The target is adenosylcobinamide kinase from Lachnospiraceae.

Target sequence: MILIIGGAYQGKQSYASKTYNLTDPDWKDGQTCTIEDLKTAKAVHHFHSFIRRELEEGGSVRDLAEMIWKENPDLIIVTDEVGYGIVPMDAKDREWREACGRVCTKLAAHAAQVVRVCCGIGTQLK

Starting minibinder: SPDEEAEEFLIELFEEYELDTEELRELFKEMREKGHSVQILLIYVHNGADPAALADLIKEIIS

The two are predicted to dock like this:
Amino acid sequence: MILIIGGAYQGKQSYASKTYNLTDPDWKDGQTCTIEDLKTAKAVHHFHSFIRRELEEGGSVRDLAEMIWKENPDLIIVTDEVGYGIVPMDAKDREWREACGRVCTKLAAHAAQVVRVCCGIGTQLK
Amino acid sequence: SPDEEAEEFLIELFEEYELDTEELRELFKEMREKGHSVQILLIYVHNGADPAALADLIKEIIS
């Protein structure tokens, strides 16, 4: 499992494609993909959007990291870090940020590599 | 070291929000013993999640 993180528009997907030799058919989009896609894909991007969609549909993401680790341990996951600190906001946004934080930290605990990308440059956390 | 920098940042954050730093220090020690990098906890905070729940997250990771 490989986790690629960073701010929006940092070139995370392009970085992952170059580093791990991925082409366009290898990618699933978290904005539109299904849970079943995550079990079989080589790579997924916009994973923070997949989390948002699951929550908006009334689903739970509590076991999502463990499910991915169990069913597709080689998945390459690209996600935005959607913010930091405590900021007053509506309950849906707080729930989403909390879910992204918990799920992505659990993924990072399982991952063989965790890379933060800033302006196309990767820095390994792990 | 990056792990020490991450620990110092999280301790300072807990102090700012009047959260239990003694428990957090013990949890960092347990994480290191289990072979986890404390740096991964920055992902939680950088997603804008509430630091008050960080201790419970660590307990799930190391359990």

Every structure and outcome here reflects how a prediction model sees the interface, and none comes from a laboratory measurement.

## Mutant 1

Q: What does aspartate in place of Glu60 do in the binder's helix 4?

A: It is predicted to weaken binding, so the starting design remains the incumbent. Glu60 forms salt bridges with the target's Arg102 and Lys106, while aspartate engages only Lys106. The charge is the same, but the shorter side chain probably cannot reach both.

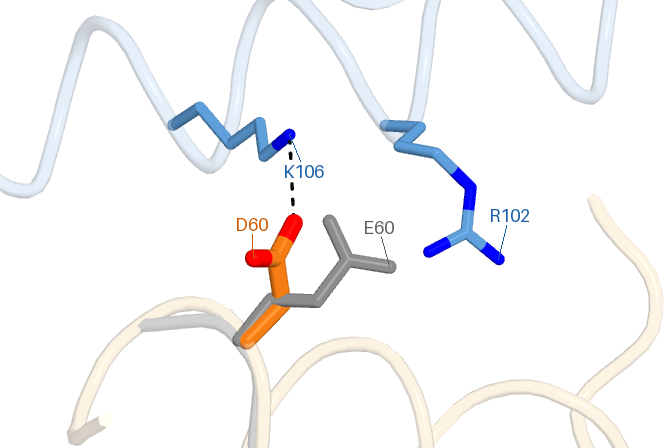
Aspartate (orange) in place of Glu60 (gray), with target Arg102 and Lys106 (blue). Only one of the repeated predictions is pictured each time, with dashes for its possible hydrogen bonds; a bond that most other predictions lack is treated as absent in the text.

## Mutant 2

Q: How about arginine in place of Leu57, on the same helix?

A: This is predicted to be severely damaging. Leu57 rests against target Arg102, Thr105 and Lys106, whereas the mutant has no reliable pose. Arginine plausibly spoils that packing and brings positive charge to an already positive patch.

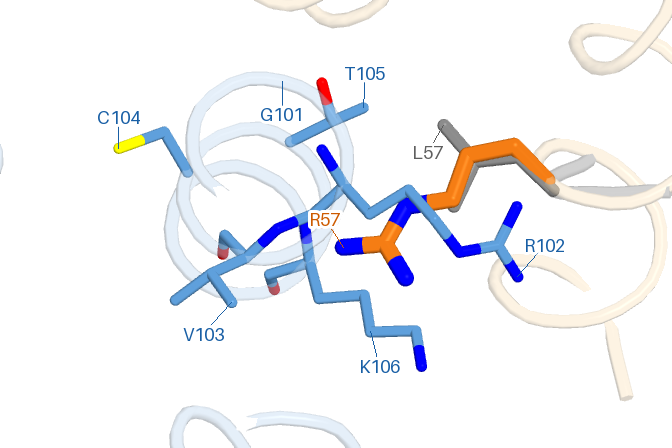
Arginine in place of Leu57, overlaid on the incumbent's pose near target Arg102, Thr105 and Lys106.

## Mutant 3

Q: And arginine in place of Ile43, in helix 3?

A: The mutant is predicted to bind far worse. Ile43 meets a hydrophobic patch formed by target Ile5 and Cys104. With arginine, the model cannot place the binder confidently, perhaps because burying a charge there is costly.

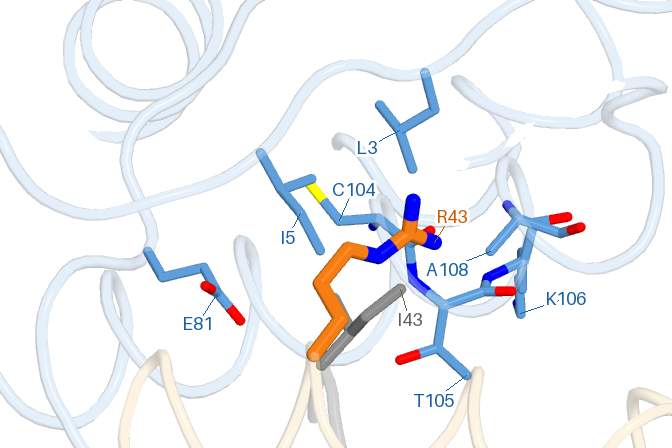
Arginine in place of Ile43, overlaid on the incumbent's pose near target Ile5 and Cys104.

## Mutant 4

Q: What follows from tyrosine in place of Ala49, in the loop after helix 3?

A: It is predicted to destabilize the complex greatly. Alanine's methyl group tucks against target Glu98. A large ring may not fit there, though no dependable structure emerges to confirm it.

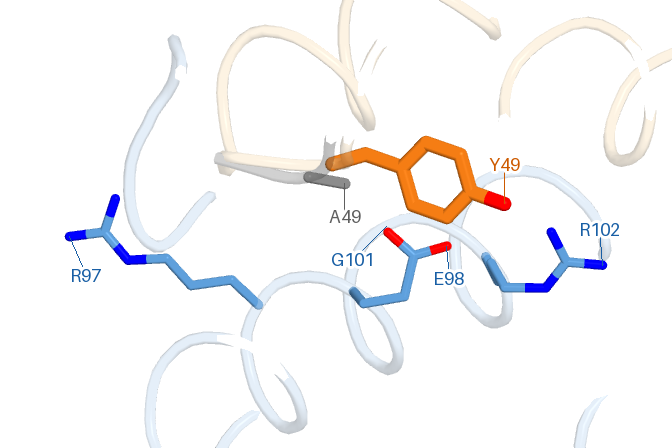
Tyrosine in place of Ala49, overlaid on the incumbent's pose near target Arg97 and Glu98.

## Mutant 5

Q: What if helix 3 carries tryptophan in place of both Tyr44 and His46?

A: The pair is predicted to be tolerated, with no clear gain, so the incumbent stays. Trp44 still lies against target Glu98, Gly101 and Arg102, but the hydrogen bonds to Glu98 and Thr105 go. Trp46 gives up histidine's hydrogen bonds to target Glu81, Arg116 and Gly83, and contacts Ile5, Glu81, Arg116 and Leu125. The binder's Asp50 also loses its backbone bond to target Glu98. Broader packing may offset the missing bonds.

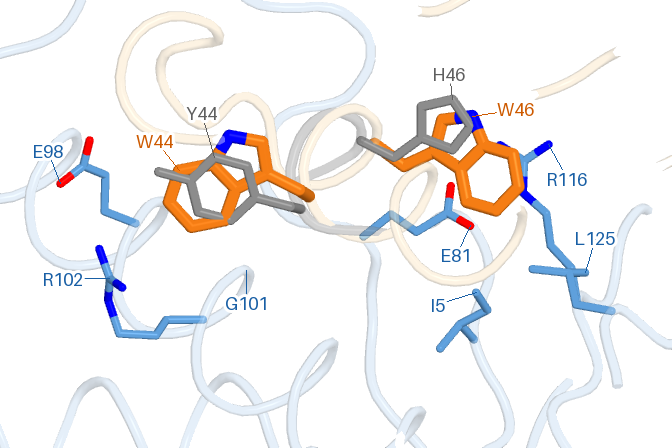
Tryptophans in place of Tyr44 and His46, with target Glu81, Glu98, Arg102 and Arg116.

## Mutant 6

Q: How does the binder fare with arginine in place of Tyr44 and valine in place of Leu57?

A: Predicted binding drops sharply, and the binder's placement becomes uncertain. The original residues together cover the target helix from Glu98 to Lys106. Arginine may be repelled by target Arg102, and valine may fall short of the surface, but their effects cannot be separated.

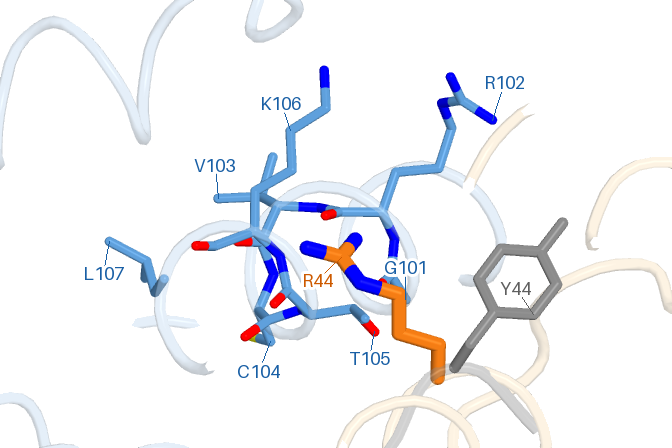
Arginine in place of Tyr44, overlaid on the incumbent's pose near target Gly101, Arg102 and Thr105.

## Mutant 7

Q: What about leucine in place of Asn47, in helix 3?

A: It is predicted to diminish binding greatly. Asn47 nestles among target Glu81, Val82, Cys100 and Gly101 and hydrogen-bonds to the Val82 backbone. Leucine is similar in size, but its side chain cannot make that bond, which may be why no convincing complex appears.

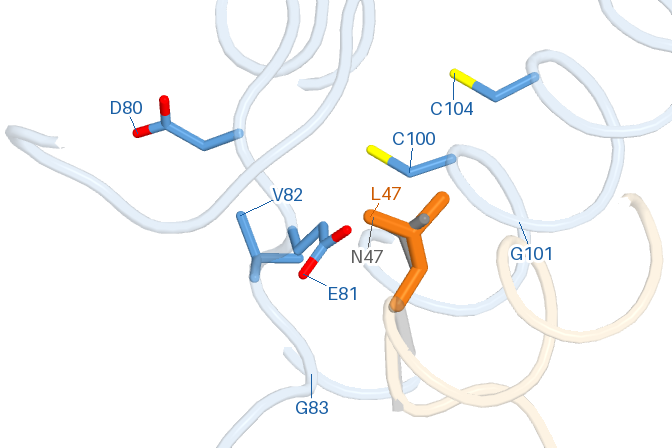
Leucine in place of Asn47, with target Glu81, Val82, Cys100 and Gly101.

## Mutant 8

Q: In the neighboring loop, what does isoleucine in place of Asp50 do?

A: The change is predicted to be highly damaging, leaving no trustworthy pose. Asp50 bonds to target Glu98 through its backbone. Isoleucine has the same backbone atoms, so its branched, nonpolar side chain may act by disturbing the loop's shape.

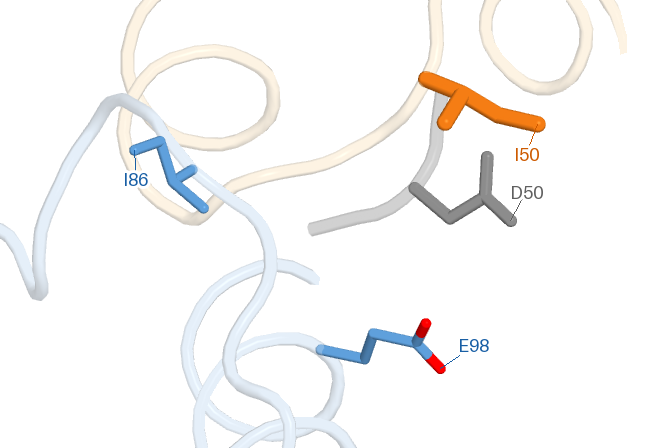
Isoleucine in place of Asp50, with target Ile86 and Glu98.

## Mutant 9

Q: What happens with tyrosine in place of Phe9, in helix 1?

A: This mutant is predicted to bind far better and becomes the incumbent. Neither residue touches the target consistently, so the contacts do not explain the gain. The added hydroxyl might influence the binder's own fold.

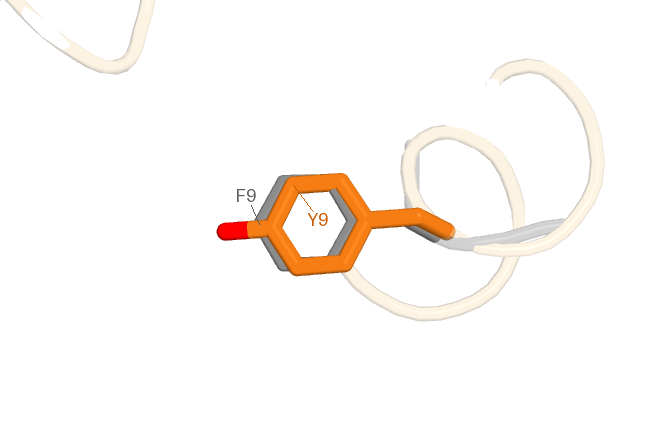
Tyrosine in place of Phe9, with no target residue close enough to show.

## Mutant 10

Q: With Tyr9 retained, how does tyrosine in place of His46 fare?

A: It is predicted to strengthen binding and is carried forward. Histidine's hydrogen bonds to target Glu81 and Arg116 give way to ring packing against both, and the backbone bond moves from target Gly83 to Tyr84. Binder Gln39 gains contact with target Leu125, while binder Asn47 loses contact with target Glu81. The larger ring seems to repay the lost bonds.

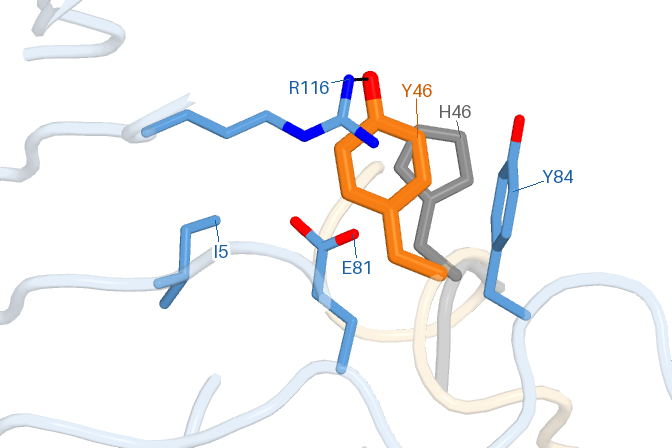
Tyrosine in place of His46, with target Ile5, Glu81, Tyr84 and Arg116.

## Mutant 11

Q: Back on helix 4, what about glycine in place of Glu60?

A: Binding is predicted to weaken markedly. Both salt bridges, to target Arg102 and Lys106, vanish with no lasting contact to replace them. Together with the milder setback from aspartate, this suggests each bridge matters. Glycine may also loosen the helix.

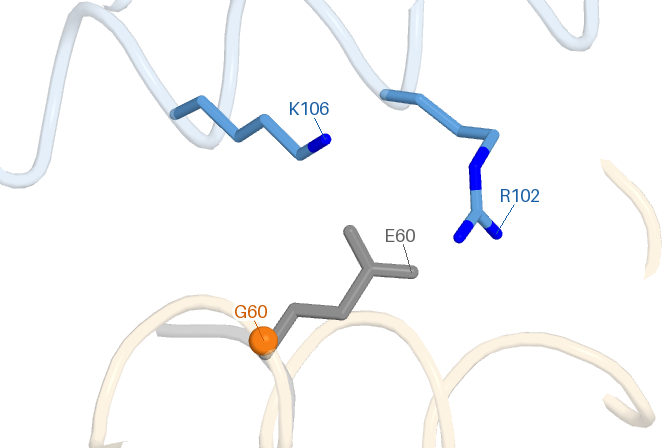
Glycine in place of Glu60, with target Arg102 and Lys106.

## Mutant 12

Q: What comes of tryptophan in place of Tyr46 plus tyrosine in place of Ala49?

A: Together they are predicted to destabilize the complex severely. The binder shifts, and Trp46 leaves target Arg116 to lie against Ile5, Cys104 and the stretch from Thr79 to Val82. Binder residues 49 and 50 both lose their hold on target Glu98. Tyr49 is the likelier culprit, given its earlier result alone, though tryptophan may contribute.

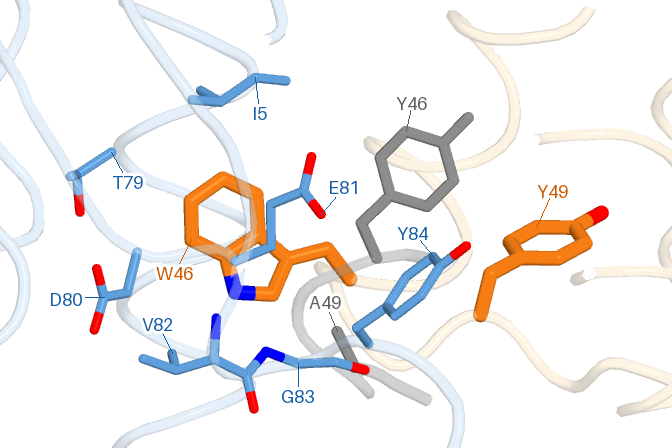
Tryptophan in place of Tyr46 and tyrosine in place of Ala49, with target Ile5 and Thr79 through Tyr84.

## Mutant 13

Q: What does valine in place of Ile40 do in helix 3?

A: The mutant is predicted to bind worse. Isoleucine spans target Ala108 and Ala109, while valine, one carbon smaller, reaches only Ala108. Less hydrophobic coverage is the likely cause.

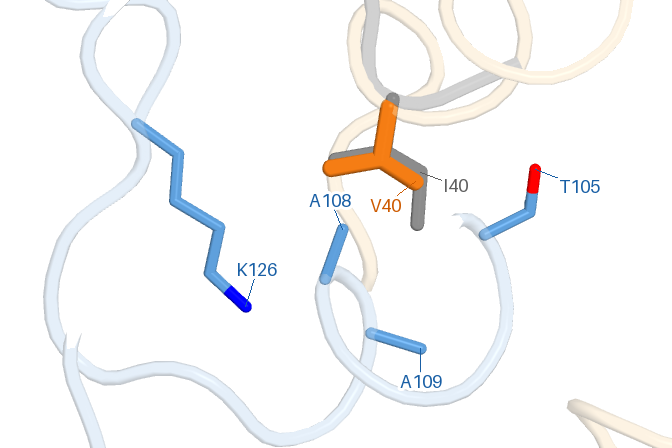
Valine in place of Ile40, with target Ala108 and Ala109.

## Mutant 14

Q: How about alanine in place of Gln39 in helix 3, with glycine in place of Ala53 in helix 4?

A: The pair is predicted to be advantageous, and this mutant becomes the incumbent. Gln39 leans on target Leu125 and bonds to its backbone, whereas Ala39 merely grazes it. Ala53 brushes target Glu98 and Arg102, and Gly53 only Arg102. These reduced contacts do not account for the gain, and neither change can be credited alone.

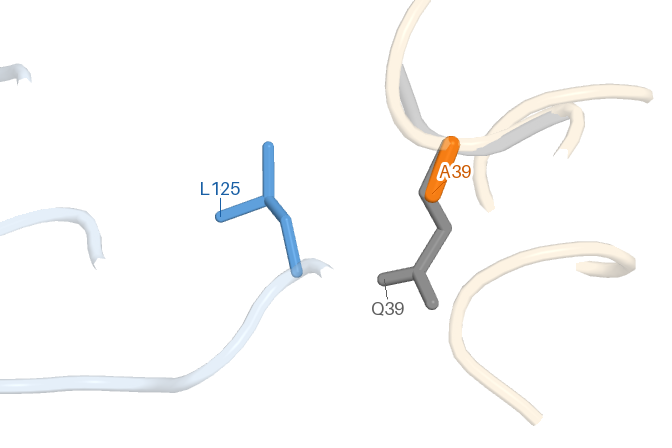
Alanine in place of Gln39, with target Leu125.

## Mutant 15

Q: What follows from methionine in place of Ile40 and threonine in place of Tyr44?

A: A large loss of binding is predicted, with no settled pose. In the incumbent, Ile40 touches target Ala108, Ala109 and Lys126, and Tyr44 covers target Glu98, Gly101 and Arg102. Threonine probably cannot replace the ring, and flexible methionine may fit less snugly. Either could be responsible.

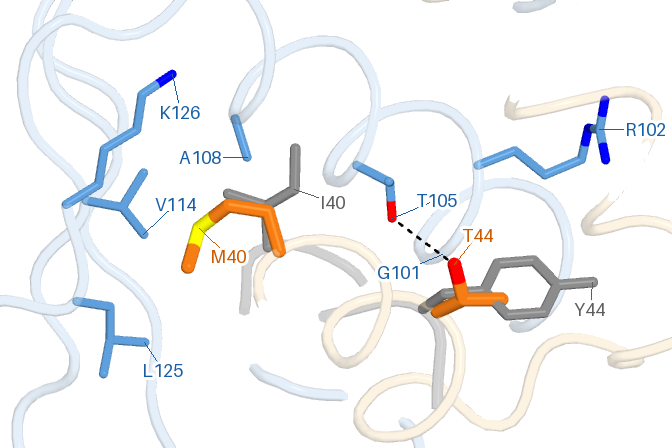
Methionine in place of Ile40 and threonine in place of Tyr44, with target Gly101, Arg102, Ala108 and Lys126.

## Mutant 16

Q: What if aspartate stands in place of both Tyr46 and Leu57?

A: This is predicted to diminish binding drastically, and the model finds no convincing arrangement. Short, charged side chains presumably cannot reproduce tyrosine's packing against target Glu81 and Arg116, or leucine's against the target helix. Asp46 might also repel target Glu81.

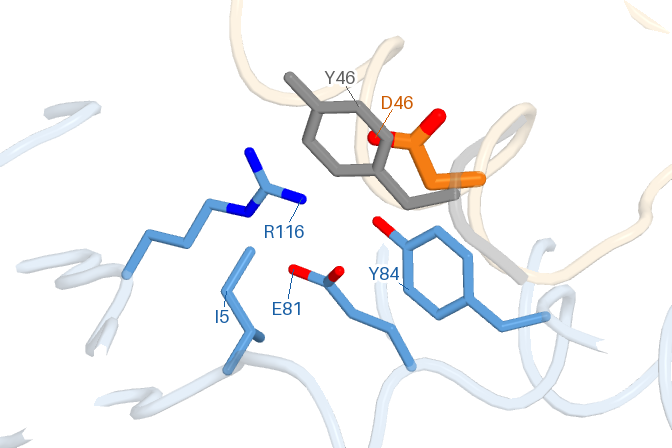
Aspartate in place of Tyr46, overlaid on the incumbent's pose near target Glu81 and Arg116.

## Mutant 17

Q: And aspartate in place of Ile40, with arginine in place of Asp50?

A: The mutant is predicted to bind much worse, and its position on the target is unresolved. Asp40 would bring charge against the target's nonpolar Ala108 and Ala109, while Arg50 might upset the loop that bonds to target Glu98. Their separate costs are unknown.

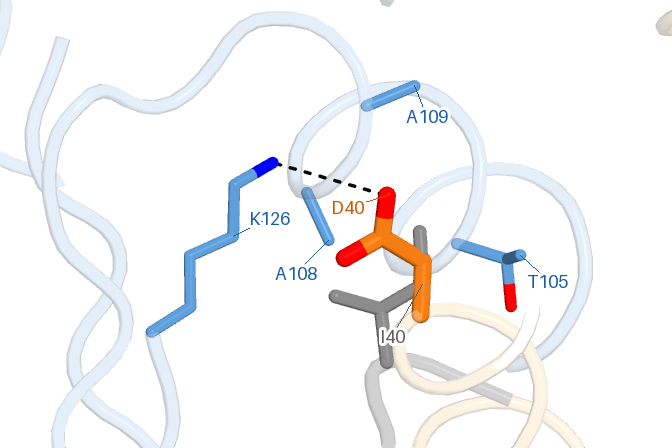
Aspartate in place of Ile40, with target Ala108, Ala109 and Lys126.

## Mutant 18

Q: How does helix 4 respond to aspartate in place of Leu57 and alanine in place of Glu60?

A: The combination is predicted to be very damaging. Asp57 forms a salt bridge with target Arg102, but leucine's packing and both Glu60 bridges disappear. Binder Tyr44 loses its hold on target Glu98 and Gly101, although binder Ile61 picks up target Ala109. The new contacts apparently cannot cover the losses.

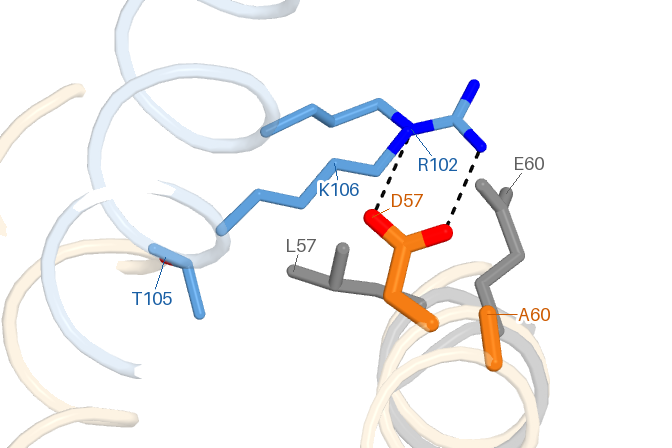
Aspartate in place of Leu57 and alanine in place of Glu60, with target Arg102, Thr105 and Lys106.

## What the predictions favor

The best design overall is mutant 14, which carries Tyr9, Ala39, Tyr46 and Gly53 and is predicted to bind far better than the start.

Its sequence: SPDEEAEEYLIELFEEYELDTEELRELFKEMREKGHSVAILLIYVYNGADPAGLADLIKEIIS

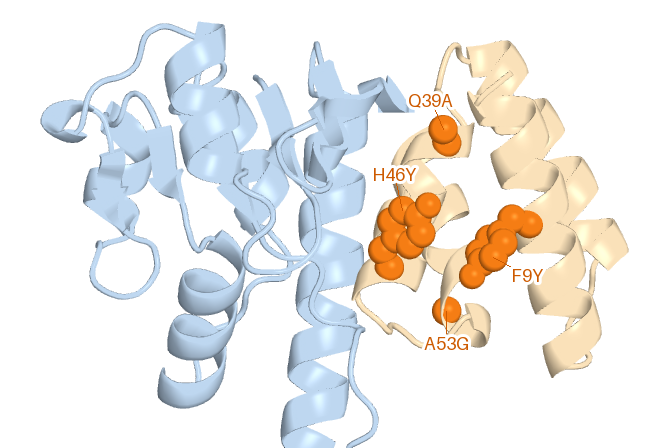
The final complex, with the target pale blue, the binder pale orange and side chains that differ from the start as orange spheres.

Helix 3, the following loop and helix 4 carry the modelled interface. On helix 3, the predictions favor isoleucine at 40, against target Ala108 and Ala109, and at 43, against target Ile5 and Cys104. They favor aromatic rings at 44 and 46, with tyrosines facing target Glu98 and Glu81 respectively, and asparagine at 47 to bond with the target's Val82 backbone.

In the loop, they prefer a small Ala49 and retention of Asp50. On helix 4, Leu57 supplies packing, and Glu60 has the charge and reach for target Arg102 and Lys106. Tyr9 and the pairing of Ala39 with Gly53 are also predicted to boost binding, for reasons the contacts leave open.

The predictions argue against charge at the binder's hydrophobic positions, bulk at 49, nonpolar replacements at 47 or 50, and shorter side chains at 40 or 60.